# Reading a nanobody interface through its mutants

The target is an endonuclease domain-containing protein from Cyanobacteriota, and the sequence shown may be just one domain of it. The binder is a nanobody, with binding loops CDR1, CDR2 and CDR3, numbered sequentially rather than by an antibody scheme.

Target: MTDLDLSLLSGRNRRIPEILLQRARELRLRQTTAECILWECLRSRRLHGFKFRRQHNIGRFIADFYCHEAKLVIELDGLVHKRQPEKDAERDAWMQACGLKVLRFENRRVFDDIEEVLEDIGRCLPG

Starting nanobody: DVQLQASGGGSVQAGGSLRLSCVASQNIADVQIIGWYRQVPGSQRERVALILLGLLIYAGSVEGRFTISRDNAKNSIYLQMNNLKPEDSAVYYCRAFFNYFYWGQGTQVTVSS

Predicted starting complex, target first:
Amino acid sequence: MTDLDLSLLSGRNRRIPEILLQRARELRLRQTTAECILWECLRSRRLHGFKFRRQHNIGRFIADFYCHEAKLVIELDGLVHKRQPEKDAERDAWMQACGLKVLRFENRRVFDDIEEVLEDIGRCLPG
Amino acid sequence: DVQLQASGGGSVQAGGSLRLSCVASQNIADVQIIGWYRQVPGSQRERVALILLGLLIYAGSVEGRFTISRDNAKNSIYLQMNNLKPEDSAVYYCRAFFNYFYWGQGTQVTVSS
């Protein structure tokens, strides 16, 4: 099934065929953000029995996910401005000084390579 | 420990169909990642189909021909393979995430020209 062009279906007063609206709704209901997908895989100790926290404060920064037992920070990188190397370097240096390990994944990998993402995270957990 | 028992492989002529089954030793109702993978000798295993949080994801080479499904009441995972091609010949494995990833034993699929 090819992707529907959601820009053609969003926010207007024109009548759109009901079948196209239904398919757009179905696609939206099946689509979740990379953060939500990864959280569903990590929550409730689902990965190797370890507790992950979401949107966790660590000093001046907020980690997308954090496992205290493993001292492991997980960051999902969006595509806005691709990357901000200077801010990332400062953040990484500070976290390393605190004894934290940082894993970064592009959002698309959660959809394309979720198995490898979870395996990479699992390799950083004590075990 | 989780056991996954795959079956349903065999030999079939090109254009034919096969249905693979995989039975889990534990309840799969809460399992969010379930998939079928295949391996041709000399290559790495490749994903064929995945159920990820209810989303069905297929390799491009099988889209429109293969269908992954599950029956939670029977703790079973299925792969319906239609319009089979010689390129689909491989050992097929089911895989599921129960807090670790577990692999099923392989089941051979052979498609003759």

The site on the target spans a helix carrying I37, E40 and C41, a helical stretch from F111 to E119, and a loop around H48. All structures and binding changes here come from a computational model, and none is measured. Each mutant is compared with the baseline, the best design so far, which changes only where stated.

## N99G

Problem: What happens when N99, in the binder's CDR3, loses its side chain?

Solution: N99G is predicted to be tolerated, with no clear gain. N99 makes a backbone-to-backbone hydrogen bond with target H48. With glycine, the pose shifts and the residue only grazes target R46, L47 and H48, which suggests that this bond is dispensable.

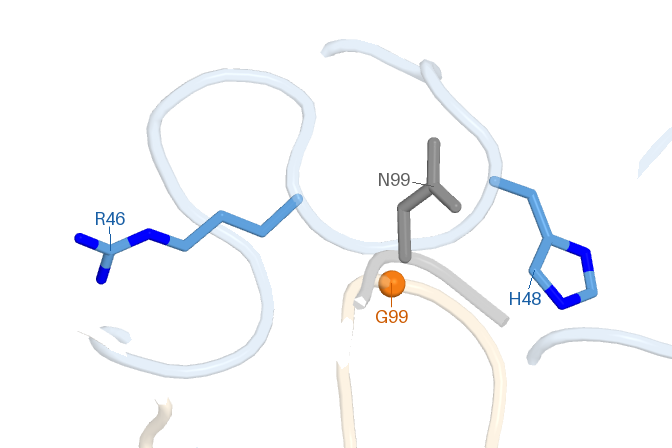
N99G near target R46 and H48, with the old side chain gray, the new one orange and target residues blue. Here and below, any dashes link polar atoms that lie close in one sampled model; the discussion ignores those that don't recur across predictions.

## N99D

Problem: Does an acid suit the same position?

Solution: N99D is computed to be unfavorable. Aspartate resembles asparagine in shape and keeps the backbone bond to target H48, so the contacts do not explain the loss. The added charge may carry a cost, with no salt bridge to repay it.

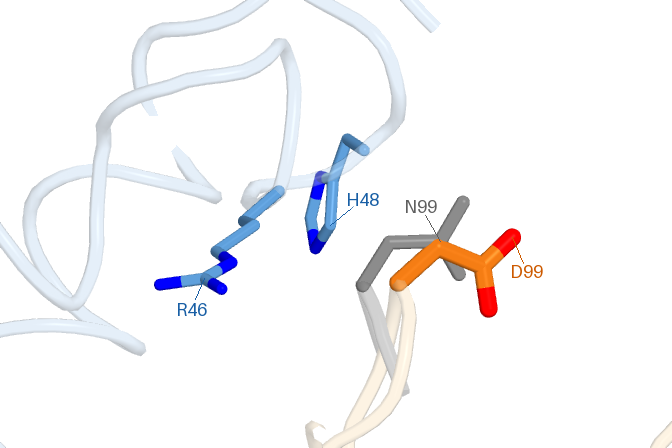
N99D near target R46 and H48, with the old binder laid onto the new pose.

## I33F/F98K/Y100L

Problem: How does I33F in CDR1 fare alongside F98K and Y100L in CDR3?

Solution: Predicted affinity falls steeply. In the baseline, I33 brushes target C41, I114 and L118, F98 has no consistent partner, and Y100 rests against target H48. The mutant cannot be placed reliably, and no single mutation can be blamed.

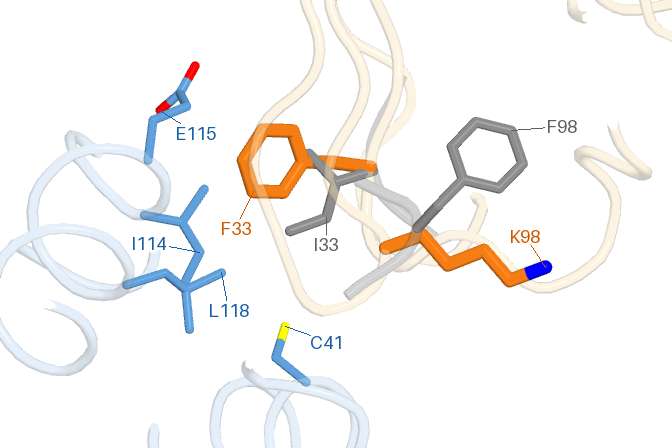
I33F and F98K laid onto the baseline pose, with target C41, I114, E115 and L118.

## L50F/N99S/Y100K

Problem: What follows from L50F in CDR2 together with N99S and Y100K?

Solution: The calculation strongly disfavors the trio. L50 originally lies against target E115, while N99 and Y100 hold target H48. A bulkier residue at 50 or the missing ring at 100 could matter, but the pose is too uncertain to tell.

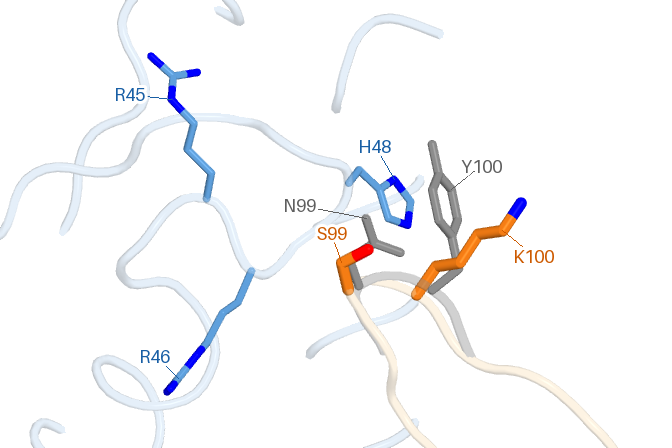
N99S and Y100K laid onto the baseline pose, with target R45, R46 and H48.

## Y100R

Problem: Can arginine stand in for the CDR3 tyrosine?

Solution: Y100R is inferior by the score. Tyrosine packs against target H48, whereas arginine hardly reaches it and the pose moves. A flat aromatic ring probably suits the histidine better than a flexible, charged chain.

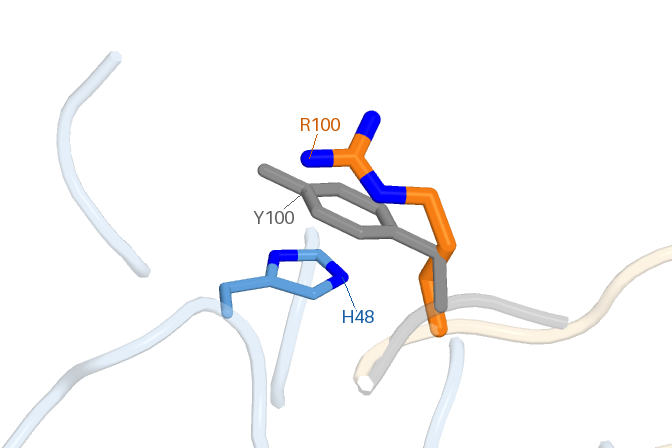
Y100R beside target H48, with the old binder laid onto the new pose.

## I33L/F97M/F101Y

Problem: What do the conservative swaps I33L, F97M and F101Y do together?

Solution: They are predicted to be severely damaging. Beyond the light contacts of I33, they alter F97, which lies on target R46, L47 and L118, and F101, which covers target E115, L118 and E119. No dependable pose emerges, so their effects cannot be separated.

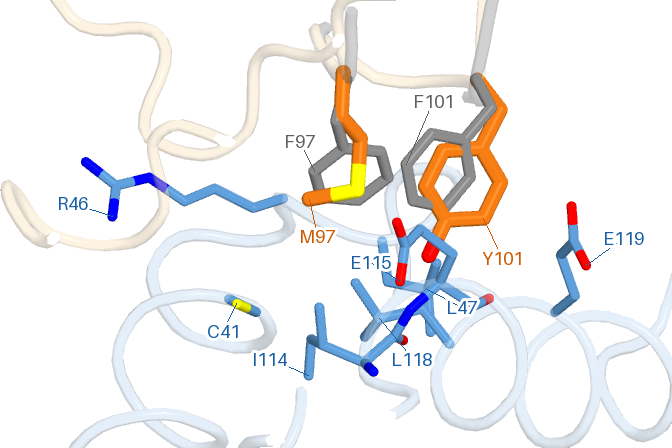
F97M and F101Y laid onto the baseline pose, with target R46, L47, E115, L118 and E119.

## Q32R

Problem: What does a positive charge do at CDR1 position 32?

Solution: Predicted affinity rises, and Q32R joins the baseline. Glutamine only skims target R46. In a shifted pose, arginine packs against it and forms a salt bridge with target E40, while the binder's framework Y37 gains packing on target E115. These gains apparently outweigh the nearby like charges of target R43 and R46.

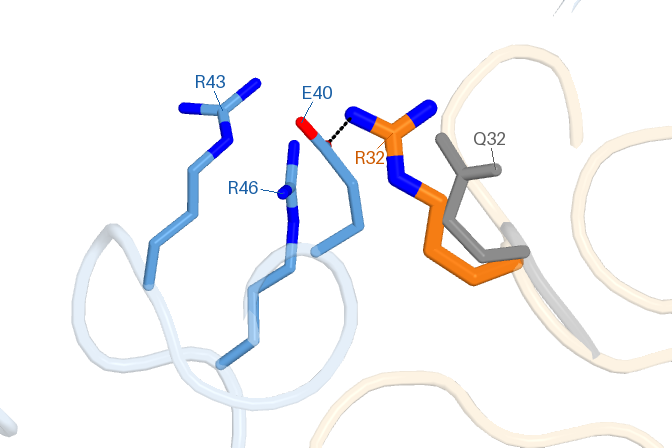
Q32R with target E40, R43 and R46, the old binder laid onto the new pose.

## L52W

Problem: How does tryptophan fare at CDR2 position 52?

Solution: L52W is computed to be highly unfavorable. Leucine sits against target I37 and I114, a nonpolar patch spanning two helices. Tryptophan yields no trustworthy pose, plausibly because its double ring is too large for the space.

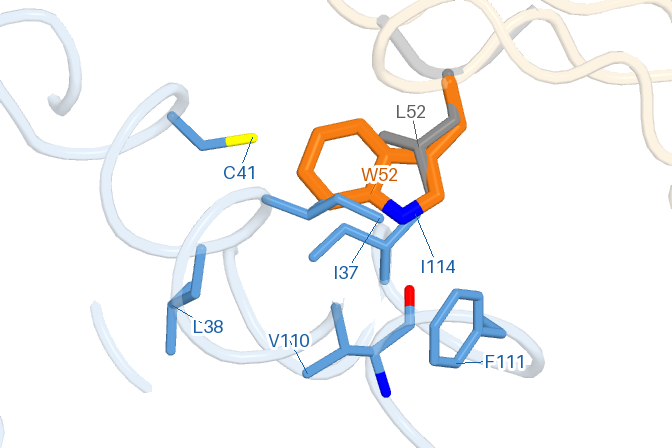
L52W laid onto the baseline pose, with target I37, C41, F111 and I114.

## I33L

Problem: What does I33L do by itself?

Solution: Predicted affinity is essentially unchanged. In the current baseline, I33 packs against target C41 and I114, and leucine retains the I114 contact. This hints that the earlier loss with I33L/F97M/F101Y involved the CDR3 mutations, although the baseline has since changed.

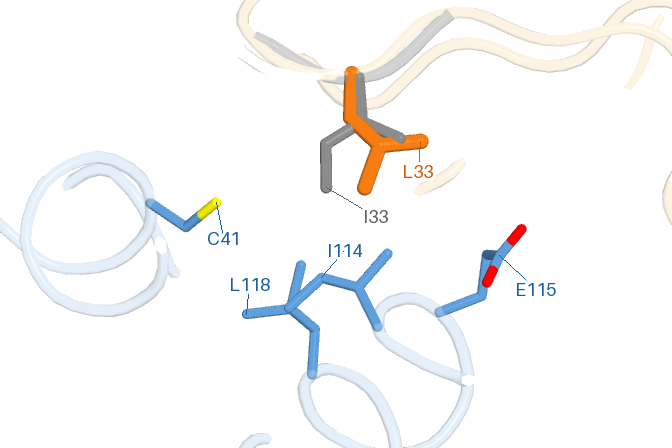
I33L with target C41, I114, E115 and L118.

## Y100R with R32 present

Problem: How does Y100R behave in the baseline carrying Q32R?

Solution: It is again disfavored by the calculation. Packing on target H48 dwindles to a light touch, and the binder's neighboring F101 loses its packing on target E119. Seeing the loss in both backgrounds strengthens the case for tyrosine.

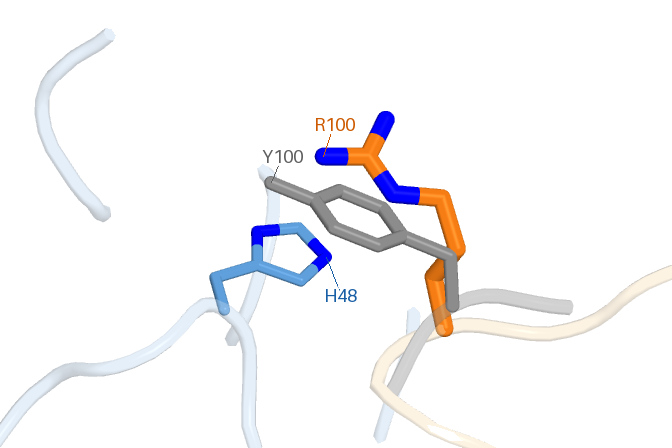
Y100R beside target H48.

## L53H/F97N/F101K

Problem: What if the polar substitutions L53H, F97N and F101K arrive together?

Solution: Predicted affinity drops sharply. L53 in CDR2 packs against target I37 and E40, and both phenylalanines meet target L118. The mutant has no convincing placement. Stripping away so much nonpolar surface is a likely cause, though each mutation's share is unknown.

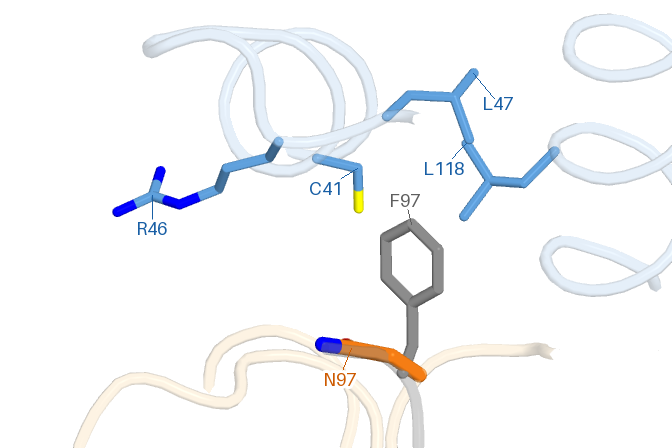
F97N laid onto the baseline pose, with target C41, R46, L47 and L118.

## F101L

Problem: Is leucine enough at CDR3 position 101?

Solution: F101L is predicted to be damaging. The ring spans target E115, L118 and E119, but leucine only grazes the glutamates, and binder F97 also stops packing on target L118. Being nonpolar seems insufficient here without the ring's breadth.

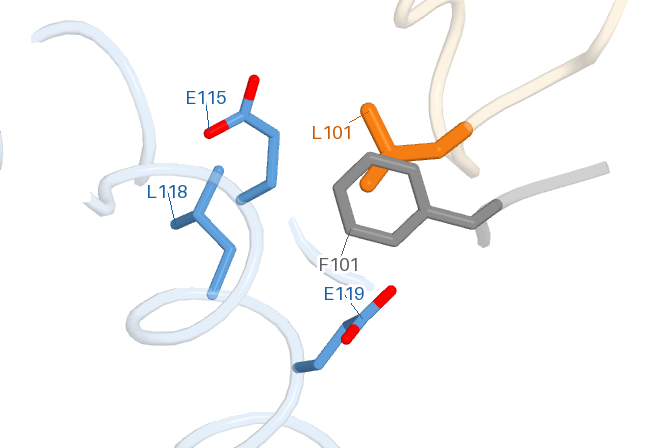
F101L with target E115, L118 and E119.

## I33T

Problem: Can threonine, also branched near the backbone, replace I33?

Solution: I33T is far inferior by the score. Isoleucine packs against target C41 and I114, while the mutant has no reliable pose. Since leucine is tolerated, the likely trouble is a smaller, hydroxyl-bearing side chain in nonpolar surroundings.

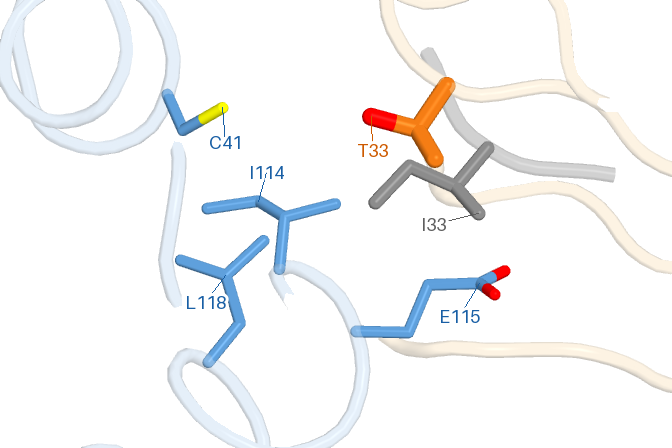
I33T with target C41, I114, E115 and L118.

## I57K

Problem: What does lysine do at CDR2 position 57?

Solution: I57K is favored by the calculation and is carried forward with Q32R. Isoleucine makes only glancing contact with target F111. Lysine hydrogen-bonds to that residue's backbone and forms a salt bridge with target D112. Binder Y37 loses its packing on target E115, evidently a smaller cost.

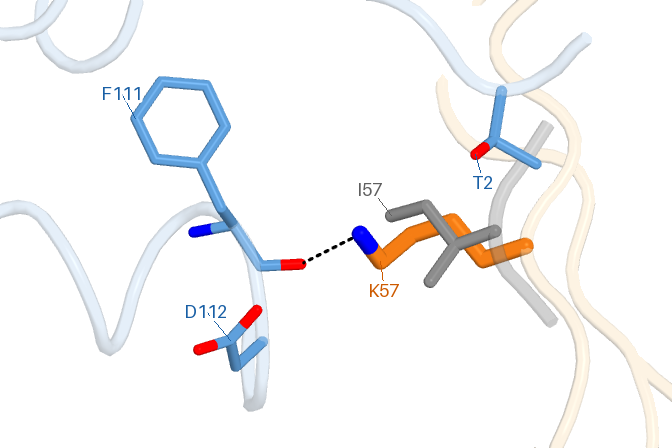
I57K with target T2, F111 and D112.

## L53Q

Problem: How does glutamine compare with leucine at position 53?

Solution: Predicted affinity falls. Glutamine keeps the packing on target I37 and E40 and adds a hydrogen bond to the I37 backbone. However, binder R32 stops packing on target R46, as does binder L50 on target E115. An extra hydrogen bond may not pay for a looser fit elsewhere.

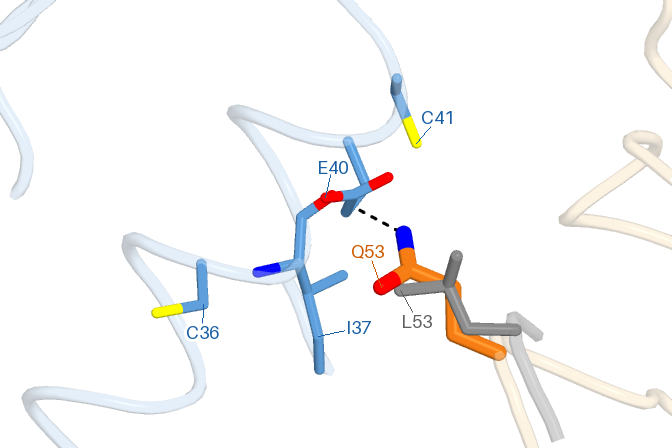
L53Q with target C36, I37, E40 and C41.

## F97L

Problem: Is leucine enough at CDR3 position 97?

Solution: F97L is computed to be about neutral and is not adopted. Packing on target L47 and L118 thins to light contact, and binder K57 loses its salt bridge with target D112. The contacts do not explain why this costs so little, but the ring appears less necessary here than at 101.

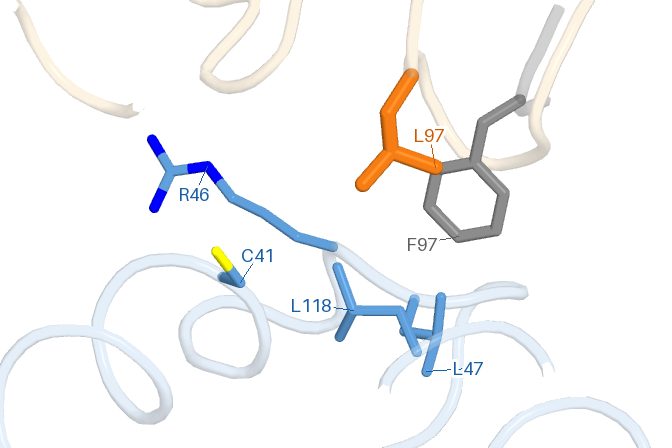
F97L with target C41, R46, L47 and L118.

## I33N/L50I/R95K

Problem: What comes of combining I33N and L50I with R95K in CDR3?

Solution: The calculation disfavors this mutant by a wide margin, and its pose is uncertain. In the baseline, I33 meets target C41 and I114, L50 meets target E115, and R95 forms a salt bridge with target E119. A polar residue at 33 is suspect, given I33T, but the other mutations may contribute.

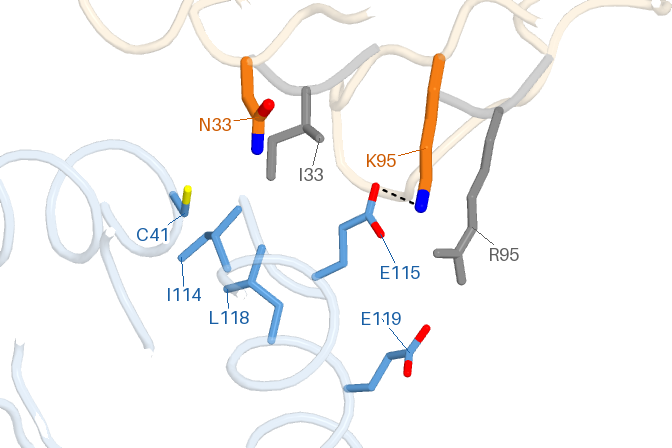
I33N and R95K with target C41, I114, E115, L118 and E119.

## I33V/L53I/N99Q

Problem: How do I33V, L53I and N99Q fare together?

Solution: The combination is predicted to be advantageous, and all three enter the baseline. V33 touches target C41 and I114 more lightly than isoleucine, and I53 preserves the packing on target I37 and E40. Q99 keeps the backbone bond with target H48, adds a hydrogen bond to the target R45 backbone and packs against target R46.

Elsewhere, binder L55 gains packing on target L29, and binder F97 on target R46. Glutamine's longer reach is a tempting explanation, but no mutant isolates it.

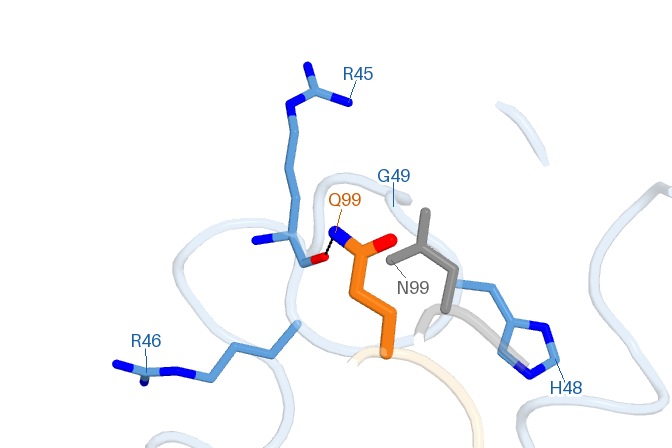
N99Q with target R45, R46, H48 and G49.

## L52E

Problem: What does an acid do at position 52?

Solution: L52E is predicted to be very damaging. Glutamate keeps leucine's contact with target I114 but loses target I37, and a new salt bridge from binder R95 to target E115 does not rescue it. A charge is probably costly on this nonpolar patch. Together with L52W, this suggests that both size and polarity matter.

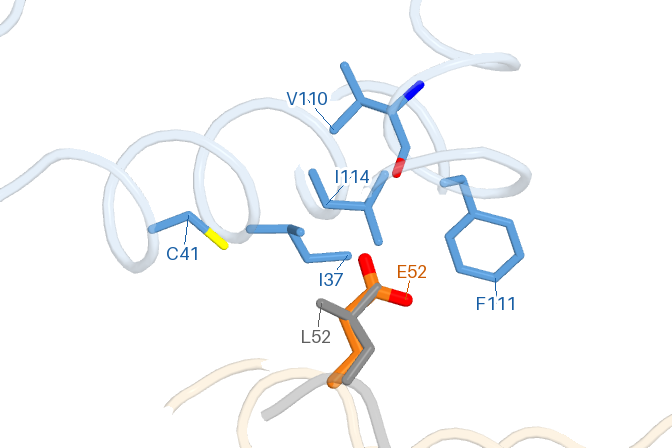
L52E with target I37, C41, V110, F111 and I114.

## The resulting design

The best design overall carries Q32R/I33V/L53I/I57K/N99Q. It is far superior to the start by the score, and its interface is predicted with confidence.

Final nanobody: DVQLQASGGGSVQAGGSLRLSCVASQNIADVRVIGWYRQVPGSQRERVALILIGLLKYAGSVEGRFTISRDNAKNSIYLQMNNLKPEDSAVYYCRAFFQYFYWGQGTQVTVSS

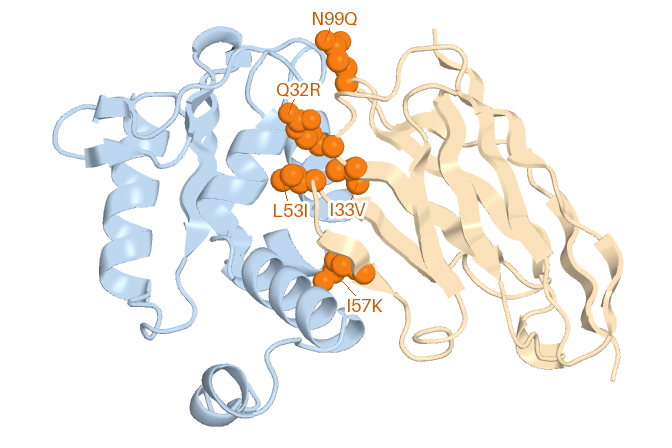
The final complex, with the target pale blue, the binder pale orange and the side chains that differ from the start as orange spheres.

## What this target wants

The predictions favor nonpolar side chains of moderate size against target I37, C41 and I114: leucine at binder position 52 and aliphatic residues at 33 and 53. In CDR3, they favor phenylalanine at 101 over target L118 and tyrosine at 100 against target H48. Position 97 accepts phenylalanine or leucine. Position 99 tolerates glycine, and the best design places glutamine there, reaching the target's loop backbone.

Around this packing, the predictions favor positive charges paired with the target's acids: binder R32 with target E40, and binder K57 with target D112. The best design also retains its original links from binder R95 to target E119, and from binder Y37, R47 and L50 to target E115, though none of these residues is tested alone.

The calculations argue against tryptophan or glutamate at binder position 52, threonine at 33, glutamine at 53, aspartate at 99, arginine at 100 and leucine at 101. Added charge is favored where it finds a partner at a lightly used position, and disfavored where it replaces established packing.